Scientist: The target is a UPF0033 domain-containing protein from Pseudomonadota, possibly just one domain of it: MKIEINAEGLKCPEPIMLLHKAVRESQDGDLIELTATDKSTERDVEKFCNFLGHKLLEKKKSSKVLYFLVQKKVKNII

The starting antibody Fv is: VH: EVQLVQSGAEVKKPGASVKVSCKASGYTSTFNLYHWVRQAPGQGLEWIGGIITIFGEPKYRRKFQGRVTMTADTSTSTVYMELSSLRSEDTAVYYCTREDDEDPTAGIAYWGQGTLVTVSS VL: DVQVTQSPSSLSASVGDRVTITCRSSQSVNTLFDLSLLSWYLHKPGKAPQLLIYGASTRASGVPDRFSGSGSGTDFTLTISSLQPEDFATYYCLQDDNGLLTFGQGTKVEIK

A model of the two together, with the target as the first chain:
């Protein structure tokens, strides 16, 4: 399942809070797309993924728009 | 301008715990990654761990795992580091640090004044 | 864990000397917008560390032009083109792996 988040024009911490909410409400392995314009968002997304264990599959910058593809971690069973 | 103010120096016996506080003042965003760094006498800088305050999610350097707890109180803009089972080699100056809010590449922008923790019998 | 090794561990130099300090990481240093997340700090006793260089090569605000940084991947260099009296200190590189930090062991620059 793929969830799309448009956080363009939003300032820290709003883009990362939207990502956190979407991840919390999704299922393991779901894909979340995030677009943002606040330049701190790349640092925030990378650290969010690293600290909480999610995968950052893609990041792109086009003009002033940042794009991220995040996959919610799949917990190891047993 | 962000300032980090740490709690005062502490003298502890081996086996005790210490909890150091770090209060941020000035404007800060709520998504902040704080780090704790120490320097023992005659030694280099050593990263202990970090915490993303709005998630309350710490990561610790492996050698401190199990002895350190980092917490945050976002209502008071204060972060804490507690180190337990103190040994003489834990004698050090402990620094609270924070990353820059606006430039994601700028590294650690803010350092507290340091807190001397002395562990002696 | 990432390991970061500085070379040399110490050196003696005179005012006006050119000093080069190297930093090697056990893994390729992470990048952000094509900038390596490797920084350099100056540390004097009784003071908090001072940021000199970030993004491998960008001088922090107020840092004199005599300080320069270079490198990519696993190998990085701090150069002080002409040592001044205030530059006698211990220097650290710092690698940032998405919030997991590793310092080099330090390089002490002493007056000859």
């Amino acid at each position: 399942m793929k969830i799309e988040i448009n956080a363009e024009g939003l300032k820290c911490p709003e883009p990362i809070m939207l990502l956190h909410k979407a991840v919390r409400e999704s299922q393991d392995g779901d894909l979340i797309e995030l677009t943002a314009t606040d330049k701190s968002t790349e640092r925030d997304v990378e650290k969010f993924c690293n600290f909480l264990g999610h995968k950052l599959l893609e990041k792109k910058k086009s003009s002033k728009v940042l794009y991220f593809l995040v996959q919610k971690k799949v917990k190891n069973i047993i | 301008e962000v300032q980090l103010v740490q709690s005062g120096a502490e003298v502890k016996k081996p086996g005790a715990s210490v909890k150091v506080s770090c209060k941020a003042s000035g404007y800060t965003s709520t998504f902040n990654l704080y780090h704790w760094v120490r320097q023992a006498p005659g030694q280099g800088l050593e990263w202990i761990g970090g915490i993303i305050t709005i998630f309350g999610e710490p990561k610790y350097r492996r050698k401190f795992q199990g002895r350190v707890t980092m917490t945050a109180d976002t209502s008071t803009s204060t972060v804490y580091m507690e180190l337990s089972s103190l040994r003489s080699e834990d004698t050090a100056v402990y620094y609270c640090t924070r990353e820059d809010d606006e430039d994601p590449t700028a590294g650690i922008a803010y350092w507290g004044q340091g807190t001397l923790v002395t562990v002696s019998s | 864990d990432v390991q970061v090794t500085q070379s040399p561990s110490s050196l003696s130099a005179s005012v006006g000397d050119r000093v080069t300090i190297t930093c090697r990481s056990s893994q390729s240093v992470n990048t952000l917008f094509d900038l390596s997340l490797l920084s350099w700090y100056l540390h004097k006793p009784g003071k908090a560390p001072q940021l000199l260089i970030y993004g491998a090569s960008t001088r922090a605000s107020g840092v004199p032009d005599r300080f320069s940084g270079s490198g990519s991947g696993t190998d990085f260099t701090l150069t002080i083109s002409s040592l001044q009296p205030e530059d006698f200190a211990t220097y650290y590189c710092l690698q940032d792996d998405n919030g997991l930090l590793t310092f080099g062991q330090g390089t002490k620059v002493e007056i000859k």

Colleague: All structures and binding outcomes here are computed predictions, not measurements.

Scientist: Numbering each chain sequentially, with H: for heavy, L: for light and no prefix for the target, what comes of alanine in place of H:Thr30 and valine in place of L:Thr31?

Colleague: H:Thr30 grazes Pro13, and L:Thr31 grazes Lys59. Predicted affinity increases, making this design the reference for the next. H:Ala30 rests against Pro13, while L:Val31 has no lasting contact. The pose shifts: H:Phe31 reaches Phe48, H:Ile52 meets Leu52 and H:Glu57 hydrogen-bonds to His20, though the salt bridge from L:Asp96 to Lys47 is among the contacts lost. Better hydrophobic packing may be responsible, but neither mutation can be credited alone.

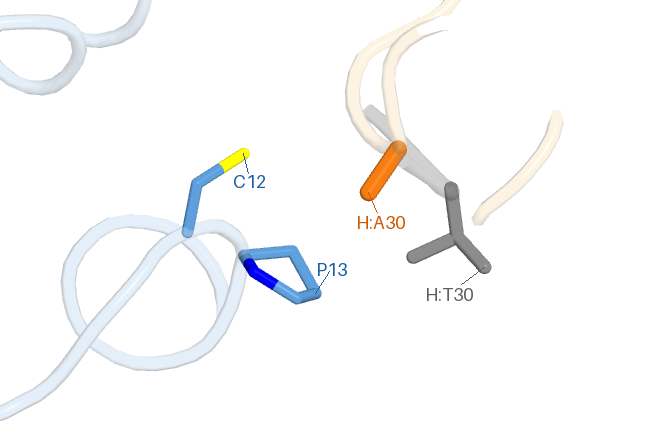
Alanine (orange) in place of H:Thr30 (gray), with target residues Cys12 and Pro13 in blue. These views use one predicted model apiece and draw its polar contacts as dashes; a bond that most other predictions lack is treated as absent in the text.

Scientist: What about leucine in place of L:Asn98?

Colleague: This CDR-L3 asparagine lightly touches Asn50 and Phe51. The mutation is predicted to be strongly deleterious, so the reference stays. Leucine lies against Asn50 and hydrogen-bonds to it through its own backbone, but H:Ile52 loses Leu52, H:Lys59 loses its hydrogen bond to the Phe51 backbone, and L:Phe33 leaves Glu46. Accommodating leucine apparently disturbs both chains.

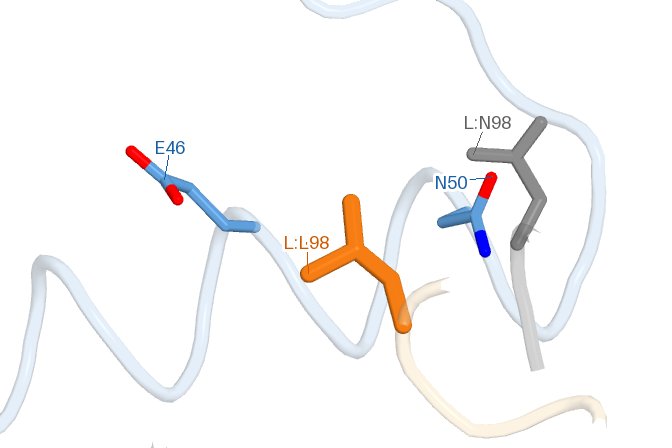
Leucine in place of L:Asn98 near Glu46 and Asn50, with the old binder laid onto the new pose.

Scientist: And isoleucine in place of H:Leu33?

Colleague: The leucine, in CDR-H1, sits against Phe51. Isoleucine is expected to enhance affinity greatly, and this design becomes the reference. It touches both Phe51 and Lys47, while H:Ile54 gains Pro13 and L:Asn98 gains Gly53. Branching closer to the backbone probably fits better beside the aromatic ring.

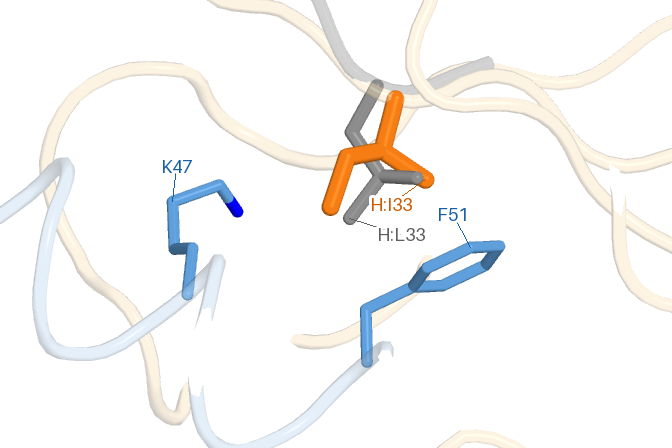
Isoleucine in place of H:Leu33, with Lys47 and Phe51.

Scientist: What does arginine in place of L:Phe33 do?

Colleague: That CDR-L1 ring lies against Glu46 and Lys59. Arginine is predicted to boost binding and joins the reference. It keeps the Glu46 contact and adds a salt bridge there, and L:Leu32 also meets Glu46. The charge pairing plausibly outweighs repulsion from Lys59 and some lost heavy-chain packing, including that of H:Ile33 with Lys47.

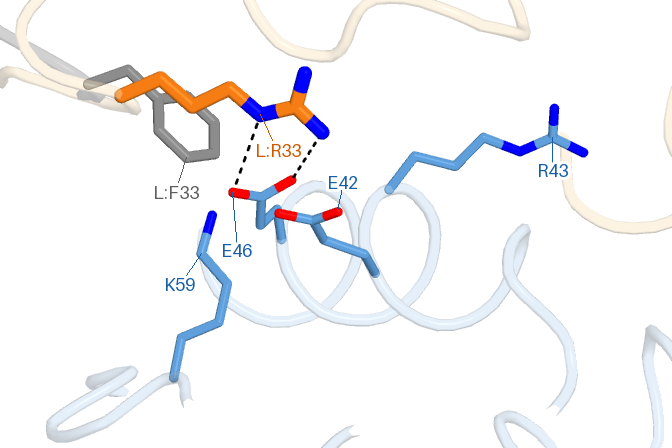
Arginine in place of L:Phe33, with Glu42, Arg43, Glu46 and Lys59.

Scientist: How about lysine in place of H:Glu102?

Colleague: This CDR-H3 glutamate forms a salt bridge with Arg43. The reversal is predicted to be neutral and is not kept. Lysine only brushes Arg43, while L:Arg33 gains a salt bridge with Glu42, which may compensate.

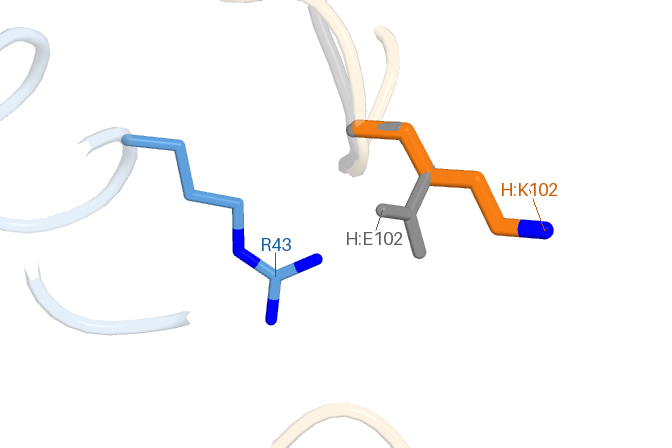
Lysine in place of H:Glu102, with Arg43.

Scientist: Suppose we have valine in place of H:Ile33 and glycine in place of L:Asp34?

Colleague: The isoleucine contacts Phe51; the aspartate has no consistent partner. Predicted affinity holds steady, and so does the reference. Valine still meets Phe51, and glycine stays off the target. Valine branches like isoleucine, which supports the idea that shape matters here.

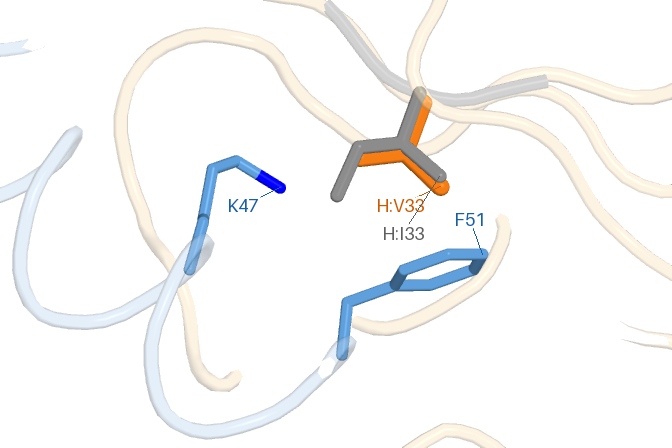
Valine in place of H:Ile33, with Lys47 and Phe51.

Scientist: What follows from lysine in place of H:Ser29 with aspartate in place of H:Glu57?

Colleague: The serine hydrogen-bonds to Arg43. The glutamate, in CDR-H2, hydrogen-bonds to His20 and touches Leu52. The pair is predicted to be neutral and is set aside. Aspartate preserves both contacts, whereas lysine merely skims Ser40 and Arg43. New contacts, H:Pro104 with Arg43 and L:Arg33 with Glu42, may offset the lost hydrogen bond.

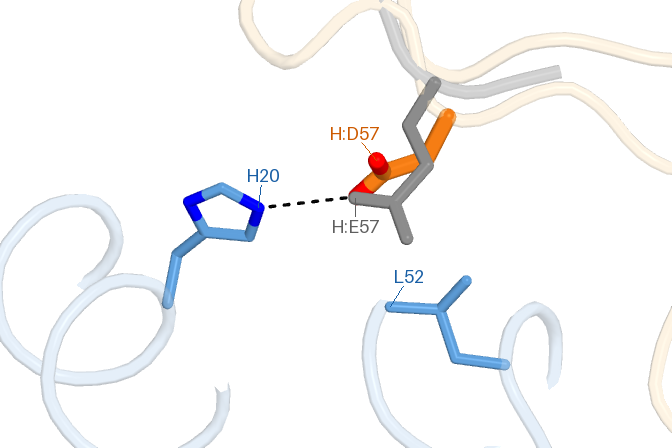
Aspartate in place of H:Glu57, with His20 and Leu52.

Scientist: And aspartate in place of H:Glu57 alone?

Colleague: Starting from the same His20 and Leu52 contacts, affinity is expected to stay level, so glutamate remains. The shorter acid still hydrogen-bonds to His20 but lets go of Leu52, suggesting that this bit of packing contributes little.

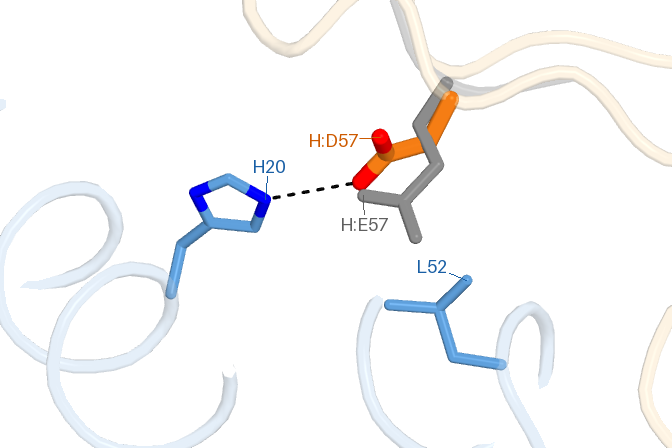
Aspartate in place of H:Glu57, shown beside His20 and Leu52.

Scientist: What about glycine in place of H:Phe31 and glutamate in place of H:Gly50?

Colleague: The phenylalanine nestles among Ile16, Asp44, Lys47 and Phe48, and the glycine just reaches Phe51. Predicted affinity decreases sharply, and the reference stands. No reliable pose emerges, so the new contacts are unknown. Removing the ring could leave a cavity, and glutamate could crowd Phe51.

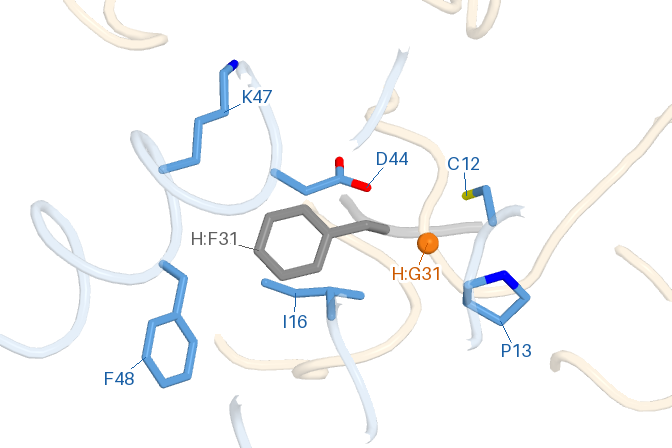
Glycine in place of H:Phe31, with target residues including Ile16, Asp44, Lys47 and Phe48.

Scientist: And alanine in place of H:Ser29, again with glutamate in place of H:Gly50?

Colleague: In the reference, serine bonds to Arg43 and glycine sits at the edge of Phe51. This pair is predicted to diminish binding severely and is dropped. Again the pose is uncertain. The shared glutamate is the likeliest cause, perhaps by burying a charge, although no design tests it alone.

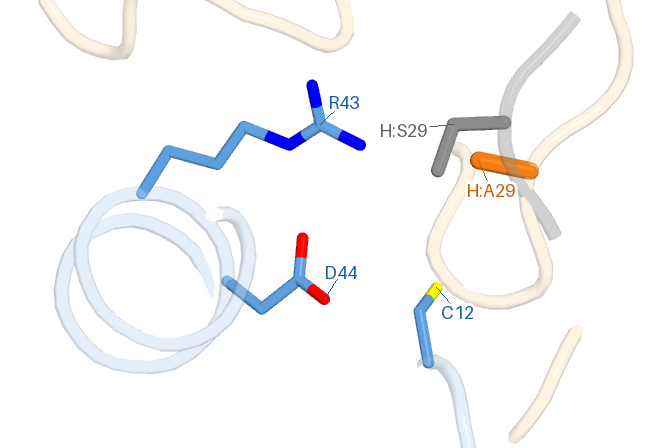
Alanine in place of H:Ser29, laid onto the earlier design's pose, with Cys12, Arg43 and Asp44.

Scientist: What happens with proline in place of L:Asn30?

Colleague: This CDR-L1 asparagine has no persistent target contact. Predicted affinity is essentially unchanged, leaving the reference as it is. Proline makes no steady contact either. Elsewhere H:Ile33 regains Lys47, L:Arg33 pairs with Glu42 and L:Asn98 loses Gly53. The loop seems to tolerate a stiffer backbone.

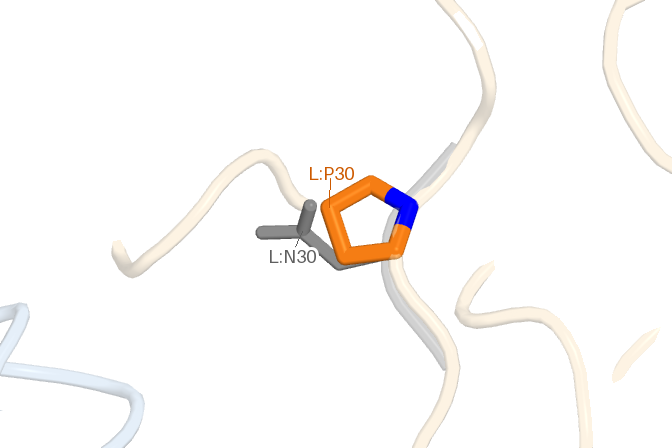
Proline in place of L:Asn30, with no target residue near enough to draw.

Scientist: And isoleucine in place of H:Asp100?

Colleague: This CDR-H3 residue hydrogen-bonds to Lys47 through its own backbone. The mutation is predicted to be neutral and is not adopted. Isoleucine makes the same bond, presumably why the side chain matters little.

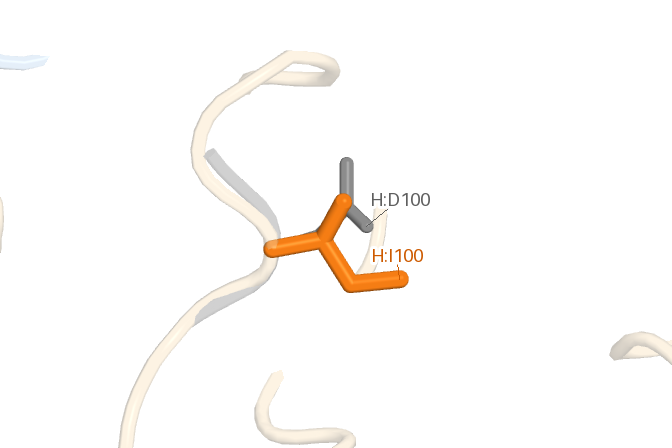
Close-up of isoleucine in place of H:Asp100.

Scientist: How does a design fare with aspartate in place of L:Arg33 and phenylalanine in place of L:Gly99?

Colleague: The arginine pairs with Glu46 near Lys59, and the glycine shares a backbone-to-backbone hydrogen bond with Asn50. Together the mutations are expected to reduce affinity greatly, so neither is kept. Aspartate forms a salt bridge with Lys59 but faces the like charges of Glu42 and Glu46. Phenylalanine loses the backbone bond and only brushes Asn50, Phe51 and Leu52. Either change could account for the decline.

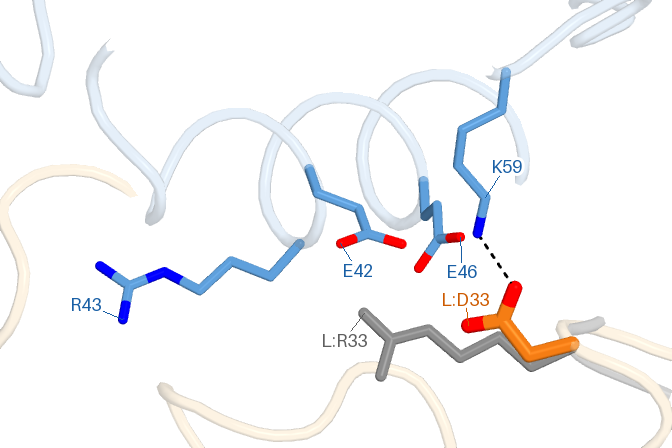
Aspartate in place of L:Arg33, with Glu42, Arg43, Glu46 and Lys59.

Scientist: What about glutamate in place of H:Asp103?

Colleague: That CDR-H3 aspartate has no stable partner on the target. Binding is predicted to stay about the same, and the reference is retained. Glutamate finds no partner either, which probably explains the indifference, although H:Ile33 picks up Lys47 and L:Arg33 picks up Glu42.

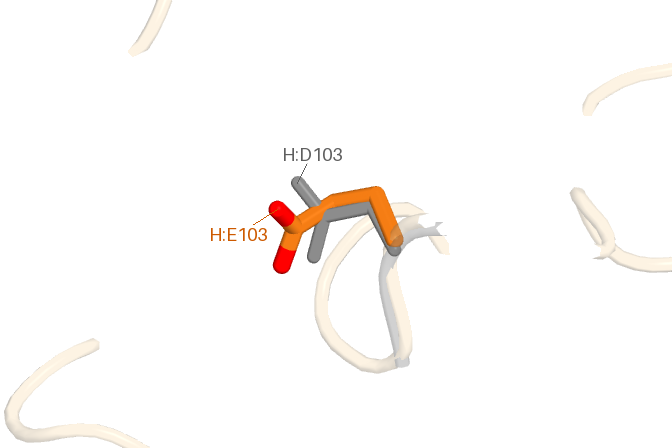
Close-up of glutamate in place of H:Asp103.

Scientist: And tyrosine in place of H:Phe31?

Colleague: This CDR-H1 ring contacts Ile16, Asp44, Lys47 and Phe48. Tyrosine is predicted to be deleterious, so phenylalanine stays. Tyrosine hydrogen-bonds to the backbones of Asp44 and Phe48 but no longer packs against Phe48. H:Ala30 loses Pro13, while H:Ile54 gains Pro13 and Met17. The new bonds may not repay the cost of burying a hydroxyl.

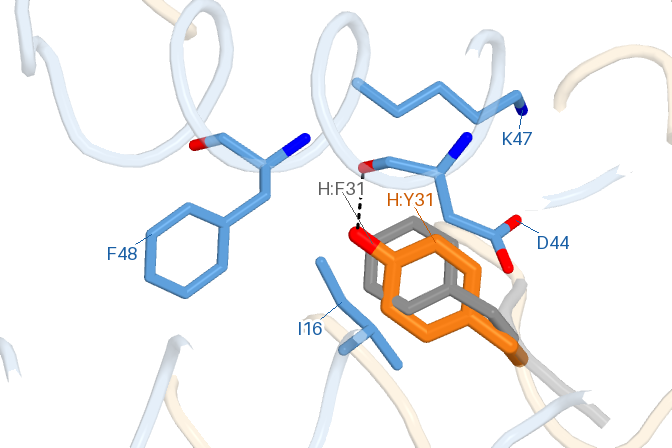
Tyrosine in place of H:Phe31, with Ile16, Asp44, Lys47 and Phe48.

Scientist: Which design is best overall?

Colleague: The one with alanine in place of H:Thr30, isoleucine in place of H:Leu33, valine in place of L:Thr31 and arginine in place of L:Phe33. Its predicted affinity is far above the start's, and its interface is modelled with confidence. Its sequence is: VH: EVQLVQSGAEVKKPGASVKVSCKASGYTSAFNIYHWVRQAPGQGLEWIGGIITIFGEPKYRRKFQGRVTMTADTSTSTVYMELSSLRSEDTAVYYCTREDDEDPTAGIAYWGQGTLVTVSS VL: DVQVTQSPSSLSASVGDRVTITCRSSQSVNVLRDLSLLSWYLHKPGKAPQLLIYGASTRASGVPDRFSGSGSGTDFTLTISSLQPEDFATYYCLQDDNGLLTFGQGTKVEIK

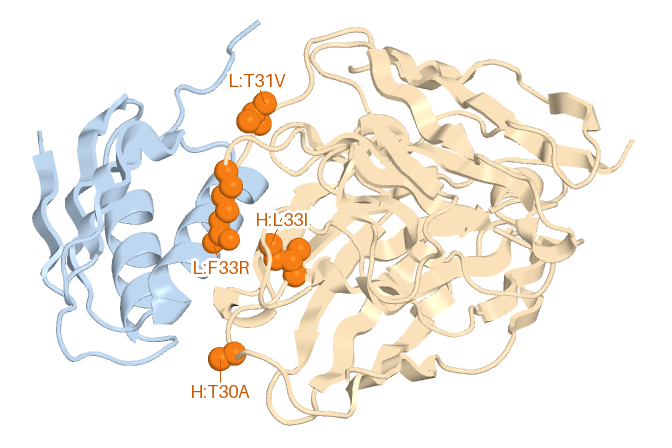
The whole final complex, with the target pale blue, the binder pale orange and side chains that differ from the start as orange spheres.

Scientist: So what does this target want from a binder?

Colleague: The predictions favor a hydrophobic center against its helices: phenylalanine at H:31 and H:55 beside Ile16 and Phe48, H:Ile52 against Phe51 and Leu52, and a beta-branched residue at H:33 on Phe51. Around that, they favor arginine at L:33 for Glu46, either acid at H:57 for His20, and keeping the backbone bond from L:Gly99 to Asn50. H:Glu99 pairs with Lys47, though, like H:Ile52 and H:Phe55, it is never varied. H:100, H:102, H:103 and L:30 tolerate the mutations tried.

The predictions argue against tyrosine at H:31 and leucine at L:98, even though both add hydrogen bonds. On the less certain evidence of paired mutations, they also discourage removing the H:31 ring, placing an acid at L:33, or replacing the glycines at H:50 and L:99 with charged or bulky side chains.